The target is an antigenic cell wall galactomannoprotein from Agaricineae, or possibly one domain of it: MVHITPFFLLSIATGISLATPTERTVPQVLADINVVSTRVTSLDNAITAFPLTGGSLVAALGIHTSAGTVITSLKAATGNATGPVDEIDGNSILNAVQAFEPTIQHALAEIVVKKPAFVALPVGGLPLLILQDLRFLKGNTTEFSSALIENAPESLIPAATALQNGILESFDTAISAYT

The starting design is a minibinder of 94 residues: QFKFKKITEELFEEFLEIVFEIYLKKNPEDIKSEEDYDEAWYESNTLFFIALFLYQAEMKKKKKPPNYESFLDFFDEFLDGGGIEAFKEFLKNQ

In silico complex, binder last:
Amino acid sequence: MVHITPFFLLSIATGISLATPTERTVPQVLADINVVSTRVTSLDNAITAFPLTGGSLVAALGIHTSAGTVITSLKAATGNATGPVDEIDGNSILNAVQAFEPTIQHALAEIVVKKPAFVALPVGGLPLLILQDLRFLKGNTTEFSSALIENAPESLIPAATALQNGILESFDTAISAYT
Amino acid sequence: QFKFKKITEELFEEFLEIVFEIYLKKNPEDIKSEEDYDEAWYESNTLFFIALFLYQAEMKKKKKPPNYESFLDFFDEFLDGGGIEAFKEFLKNQ
Repeated sequence: MVHITPFFLLSIATGISLATPTERTVPQVLADINVVSTRVTSLDNAITAFPLTGGSLVAALGIHTSAGTVITSLKAATGNATGPVDEIDGNSILNAVQAFEPTIQHALAEIVVKKPAFVALPVGGLPLLILQDLRFLKGNTTEFSSALIENAPESLIPAATALQNGILESFDTAISAYT
Repeated sequence: QFKFKKITEELFEEFLEIVFEIYLKKNPEDIKSEEDYDEAWYESNTLFFIALFLYQAEMKKKKKPPNYESFLDFFDEFLDGGGIEAFKEFLKNQ
């Protein structure tokens, strides 16, 4: 029996076309940031809840699945970040990313703290899976933030670049801990 | 031998690609977009680790050493038998 994944079918069935004029992209980008923020918060909660001893394989795989949902939302957000924004809208976008940056930093610090907990699981390979997730998350974060900076007003580029560099440095620290 | 705790990153990634190809062969017409492909990748990774856990438990129960070829046969059968449902049944017998 051929089986189609149910949530793929639901996504296709809604069929809403994106409006692409440059002035309409800002509401989509802000909505996409909200989705990313929500999923990063869920990922951070899952990592935080993972115990230092006696963790389960199911809970560890939940962290992996949650990372996948963040990656998917980053790719969607990158696809919508296509047009130049004015200073008012650029500040709105910058503020939205700044608001959940502490959650990003906390999640990246926590995944380093939890490495021994993943090493202790009865199935090997989870630290390597997490390393792959970290590399995909970093790559997609780079693509999204670079798309935002490319479209940002010149006055906001220094602040946006500093924010990006801080986040990517924290990714490099976490990746280093897993290599 | 067949121990992921001591495997290199490169060999681990190659192994995930092999198990992903097995997964895709069973669902060849389900991939219509990049998002579908990405979700299949994460699903195949999850199913791989569940199957690996069950396989190792089975080899310990049978007192047989695990090996690469028998795991791939196990994984193939696991996917045919509705992998997630097989795992849920394993939890009931704990």

The target site combines a hydrophobic patch (Leu57, Leu61, Leu128, Leu129 and the loop around Val123) with polar His64 and Gln132 and positively charged Lys75 and Arg135. The binder meets it mainly with helix 2, helped by helix 1. All structures and outcomes here are computed, so effects on binding are plausible estimates rather than measurements.

What happens when L16F puts a ring into the binder's helix 1? Predicted binding is weaker. Leu16 only grazes the target's Leu129 and Gln132, whereas Phe16 rests against both, but the binder's Glu9 loses contact with target Leu131. The extra bulk may disturb how the helix sits, and the starting design remains the current lead.

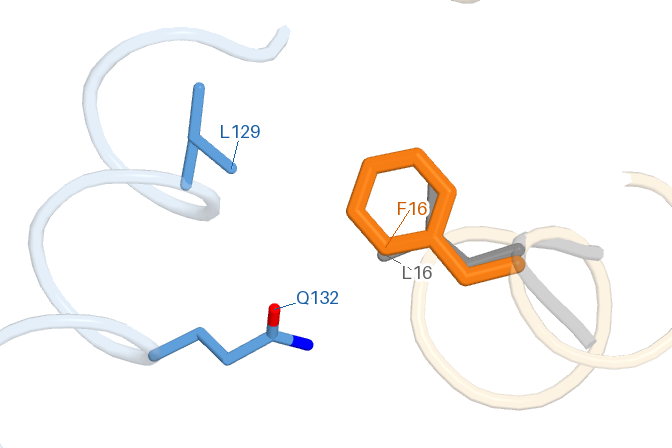
L16F beside target Leu129 and Gln132, with the old binder overlaid on the new pose, the old side chain gray, the new one orange and target residues blue. Dashes in these pictures mark polar contacts in a single prediction; the discussion ignores those that don't recur across predictions.

How about Y42N, which takes a ring out of helix 2? This mutation is predicted to strengthen binding and gives the new lead. Tyr42 lies against target His64 and Gly68. With Asn42 the pose shifts, and the residue hydrogen-bonds to His64 through both side chain and backbone. A smaller polar residue probably lets the helix settle more comfortably.

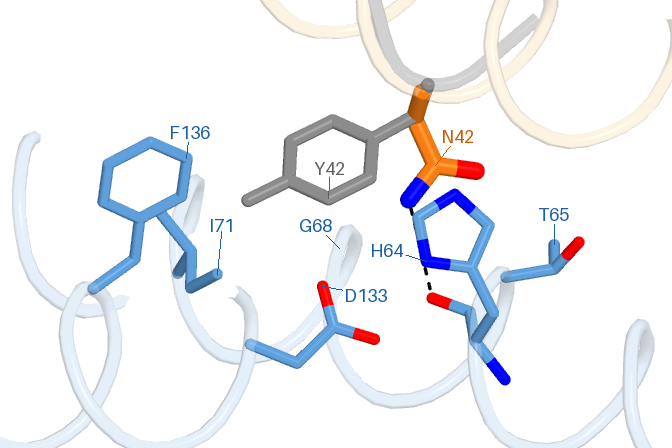
Y42N with target His64, Thr65, Gly68 and Ile71.

What do F12N, E35A and F49Y do together? Predicted affinity is far lower, and the mutations are dropped. In the current lead, Phe12 covers target Leu128 and Leu129, Glu35 touches target Thr72, and Phe49 nestles among target Leu61, Val123 and Leu129. The variant cannot be placed reliably. Added polarity at the hydrophobic patch is a plausible cause, though no single mutation can be blamed.

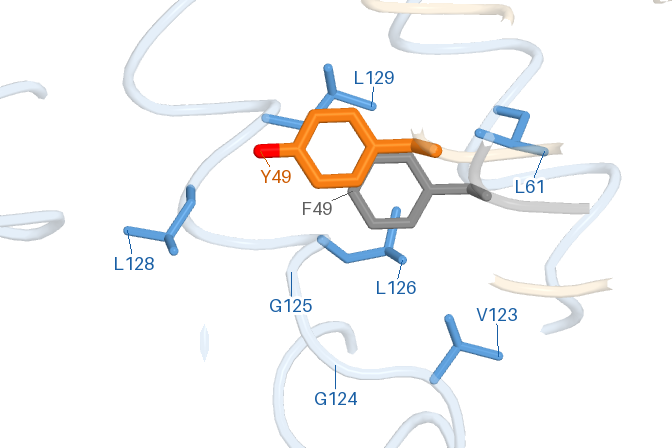
F49Y among target Leu61, Val123, Leu126 and Leu129.

Does N42T, exchanging one small polar residue for another, make a difference? Predicted binding is about the same, so Asn42 stays. Thr42 keeps the packing and its own backbone hydrogen bond to target His64 but lacks asparagine's side-chain bonds. This suggests that compact size matters more here than those extra bonds.

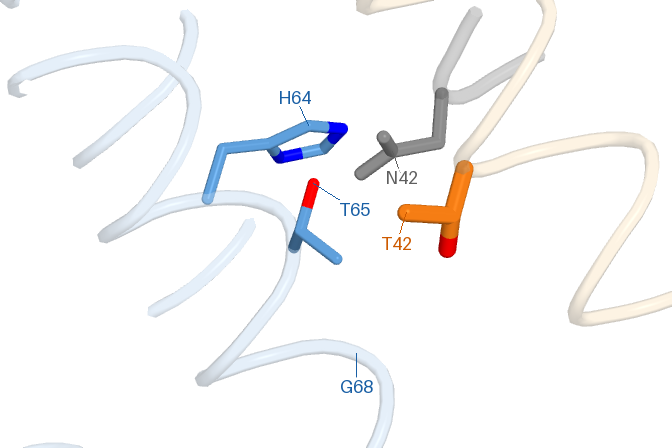
N42T beside target His64, Thr65 and Gly68.

And W41V, one position earlier in helix 2? The variant is predicted to bind far worse, so Trp41 is kept. Its broad ring lies on target Gln132, while valine finds no lasting partner. The binder also loses the salt bridge from Glu34 to target Lys75, and contacts from Thr46 and Phe53 to target Leu61 and Pro122, respectively. Tryptophan may therefore steady the whole helix.

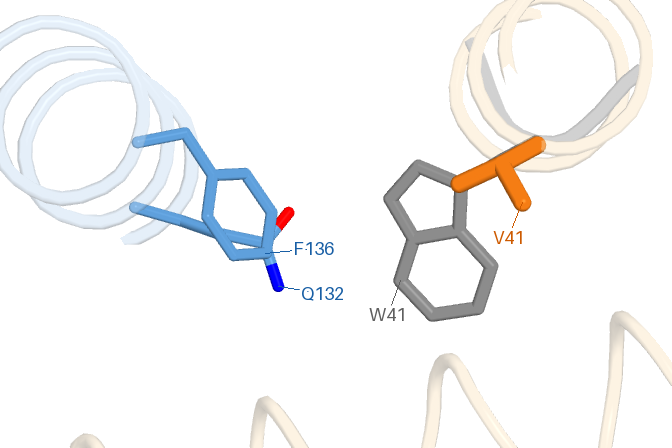
W41V with target Gln132 and Phe136.

How much can one hydroxyl matter, when F12Y adds it in helix 1? It is predicted to weaken binding greatly, and Phe12 stays. Either ring contacts target Leu128 and Leu129. Elsewhere, binder Trp41 gains a hydrogen bond to target Gln132, and binder Glu9 loses touch with target Leu131. These contacts hardly explain so large an effect, but burying a hydroxyl against leucines may be costly.

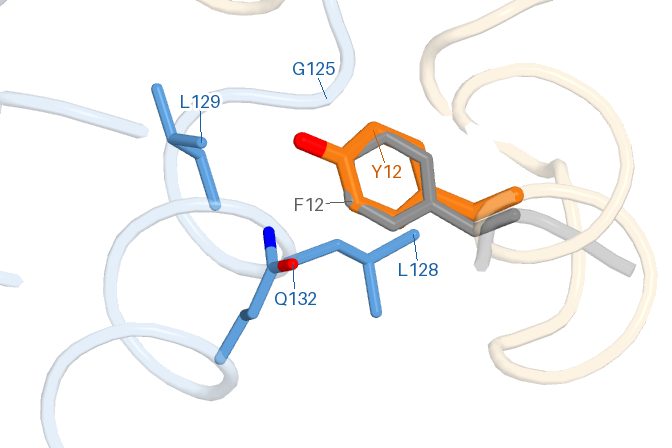
F12Y near target Gly125, Leu128, Leu129 and Gln132.

What if the same position takes F12L, with N45T and Q56L in helix 2? Predicted binding is much weaker, and the current lead stands. Leu12 reaches target Leu128 but no longer Leu129, Thr45 still meets target His64 and Leu129, and Leu56 loses glutamine's faint contact with the target loop. The binder's Asn42 also gives up hydrogen bonds to His64. Thinner coverage of the leucines may contribute, but this round cannot separate the causes.

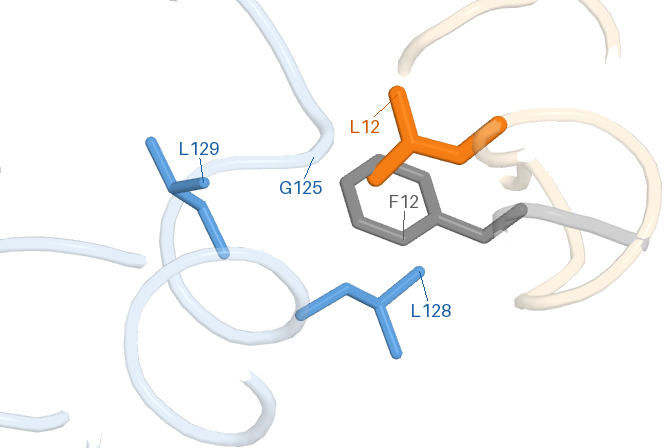
F12L beside target Gly125, Leu128 and Leu129.

What comes of N45D, which changes charge while nearly preserving shape? Predicted affinity is far lower, so Asn45 remains. It sits against target His64 and Leu129, while the aspartate variant has no dependable pose. A carboxylate is expensive to strip of water, which may make it a poor fit beside a leucine.

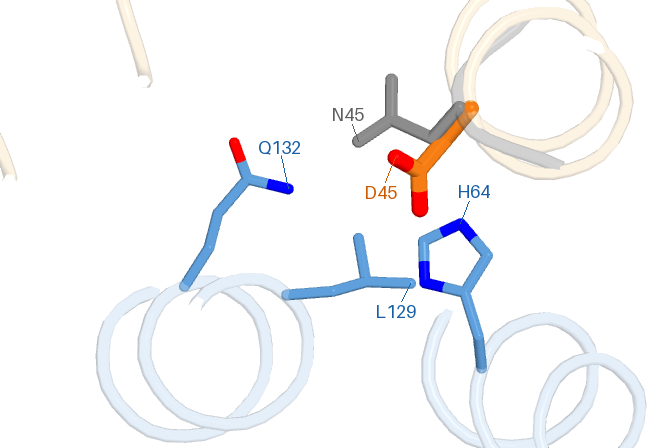
N45D overlaid on the earlier pose, with target His64, Leu129 and Gln132.

How does helix 2 respond to E35K, I50S and Q56M? The combination is predicted to bind much worse and is set aside. In the current lead, Glu35 meets target Thr72, Ile50 meets target Leu61, and Gln56 brushes the target loop. The variant's placement is too uncertain to give contacts. Losing hydrophobic cover on Leu61 or bringing positive charge near target Lys75 could each play a part.

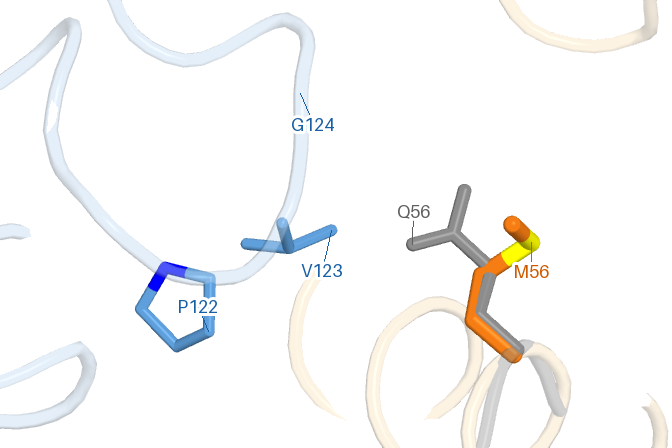
Q56M overlaid on the earlier pose, with target Pro122, Val123 and Gly124.

What about trimming a methyl group from helix 2 with T46S? Predicted binding is stronger, and Ser46 joins the current lead. Threonine and serine both touch target Leu61, so the contacts do not explain the gain. The smaller residue may simply fit more easily.

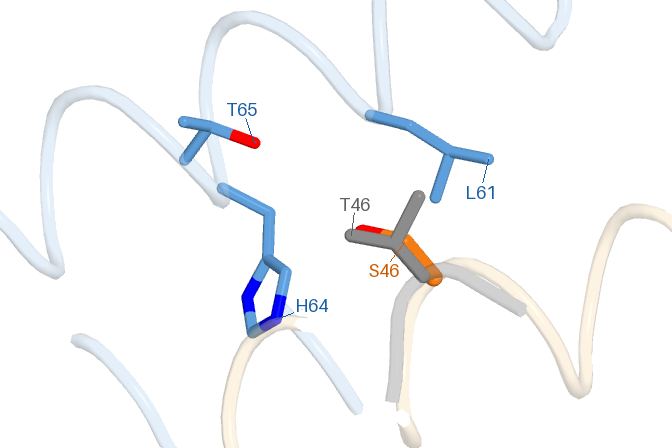
T46S beside target Leu61, His64 and Thr65.

Where do K3D in the opening loop and D38L and F53Y in helix 2 take us? Together they are predicted to strengthen binding, and all are carried forward. Position 3 has no stable target contact either way. Leu38 trades aspartate's salt bridge with target Lys75 for packing against that lysine and Thr72, while Tyr53 keeps phenylalanine's contacts with target Leu57, Pro122 and Val123. Binder Phe4 also gains a backbone hydrogen bond to target Gly125. The new packing may help, but the credit belongs to the set.

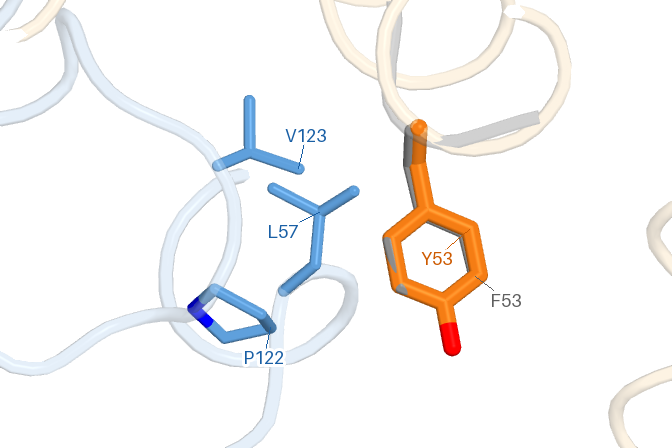
F53Y with target Leu57, Pro122 and Val123, the old binder overlaid on the new pose.

What follows from E9Q and E17Y in helix 1, combined with W41S? Predicted affinity is much lower, and none is kept. In the current lead, Glu9 forms a salt bridge with target Arg135, Trp41 covers target Gln132, and Glu17 has no persistent partner. No trustworthy pose emerges for the variant. Removing the tryptophan echoes W41V, though the lost charge may matter too.

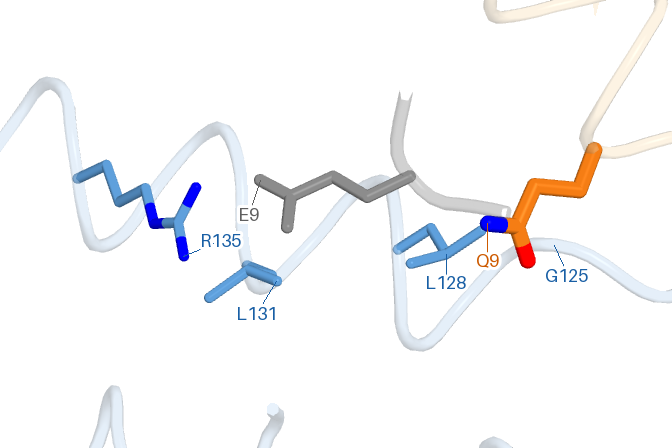
E9Q overlaid on the earlier pose, with target Leu128, Leu131 and Arg135.

How do F49I and L52Q in helix 2 fare alongside F90L in helix 4? This design is predicted to bind better and becomes the current lead. Ile49 keeps target Leu61 and Val123 and gains Leu57, while giving up Gly125, Leu126 and Leu129. Gln52 retains leucine's contact with target Val123 and adds a hydrogen bond to the backbone of Gly124. Leu90 reaches target Val58, where Phe90 has no steady contact. Binder Lys5 now bonds to the backbone of target Val123, as binder Phe4 loses its bond to Gly125. Exposed loop backbone plausibly suits polar partners, although no mutation is tested alone.

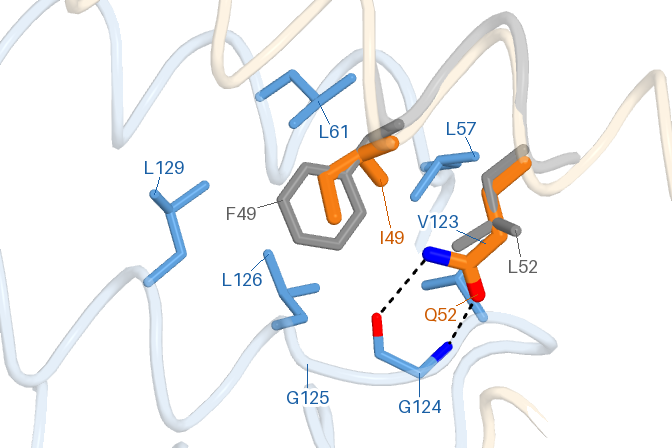
F49I and L52Q with target Leu57, Leu61, Val123 and Gly124.

What is the effect of F12N, E34K and N45R? They are predicted to weaken binding sharply and are discarded. Asn12 loses phenylalanine's hold on target Gly125, Leu128 and Leu129, and Lys34 loses the salt bridge to target Lys75. Arg45 still touches target Leu129 but lacks asparagine's hydrogen bonds to His64 and Gln132. The pose shifts, and binder Glu9 parts from target Arg135. Lost packing, charge repulsion and crowding may all contribute.

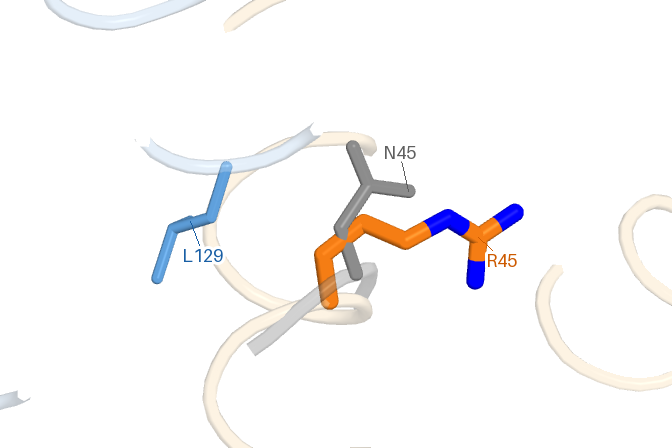
N45R beside target Leu129, the old binder overlaid on the new pose.

Does I7M, in the binder's opening loop, change anything? Predicted affinity is essentially unchanged, so Ile7 stays. Isoleucine skims target Gly124, Gly125 and Leu128, while methionine settles against Gly124. A glycine presumably offers too little surface for this to matter.

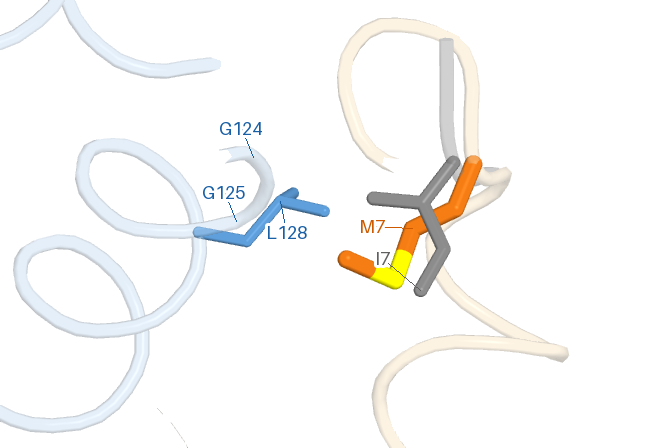
I7M near target Gly124, Gly125 and Leu128.

The best design overall carries K3D, D38L, Y42N, T46S, F49I, L52Q, F53Y and F90L, and is predicted to bind far better than the start, with a confidently modelled interface: QFDFKKITEELFEEFLEIVFEIYLKKNPEDIKSEEDYLEAWNESNSLFIIAQYLYQAEMKKKKKPPNYESFLDFFDEFLDGGGIEAFKELLKNQ

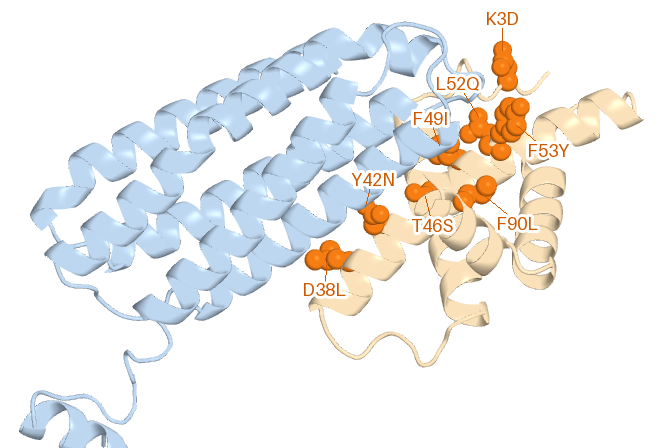
The final complex, with the target pale blue, the binder pale orange and side chains that differ from the start as orange spheres.

So what does this target want from a binder? The predictions favor Phe12 on target Leu128 and Leu129, the large ring of Trp41 on target Gln132, and neutral Asn45 beside target His64. They also favor compact residues along helix 2: asparagine or threonine at 42 facing His64, and serine at 46 facing target Leu61.

With support only from combined mutations, they favor Ile49, Ile50, Tyr53 and Leu90 over the target's hydrophobic surface, Gln52 bonding to its loop backbone, Leu38 against its Lys75, and acidic Glu9 and Glu34 opposite its Arg135 and Lys75. They argue against added polarity at binder position 12, a ring at 16, a small residue at 41 and a charge at 45.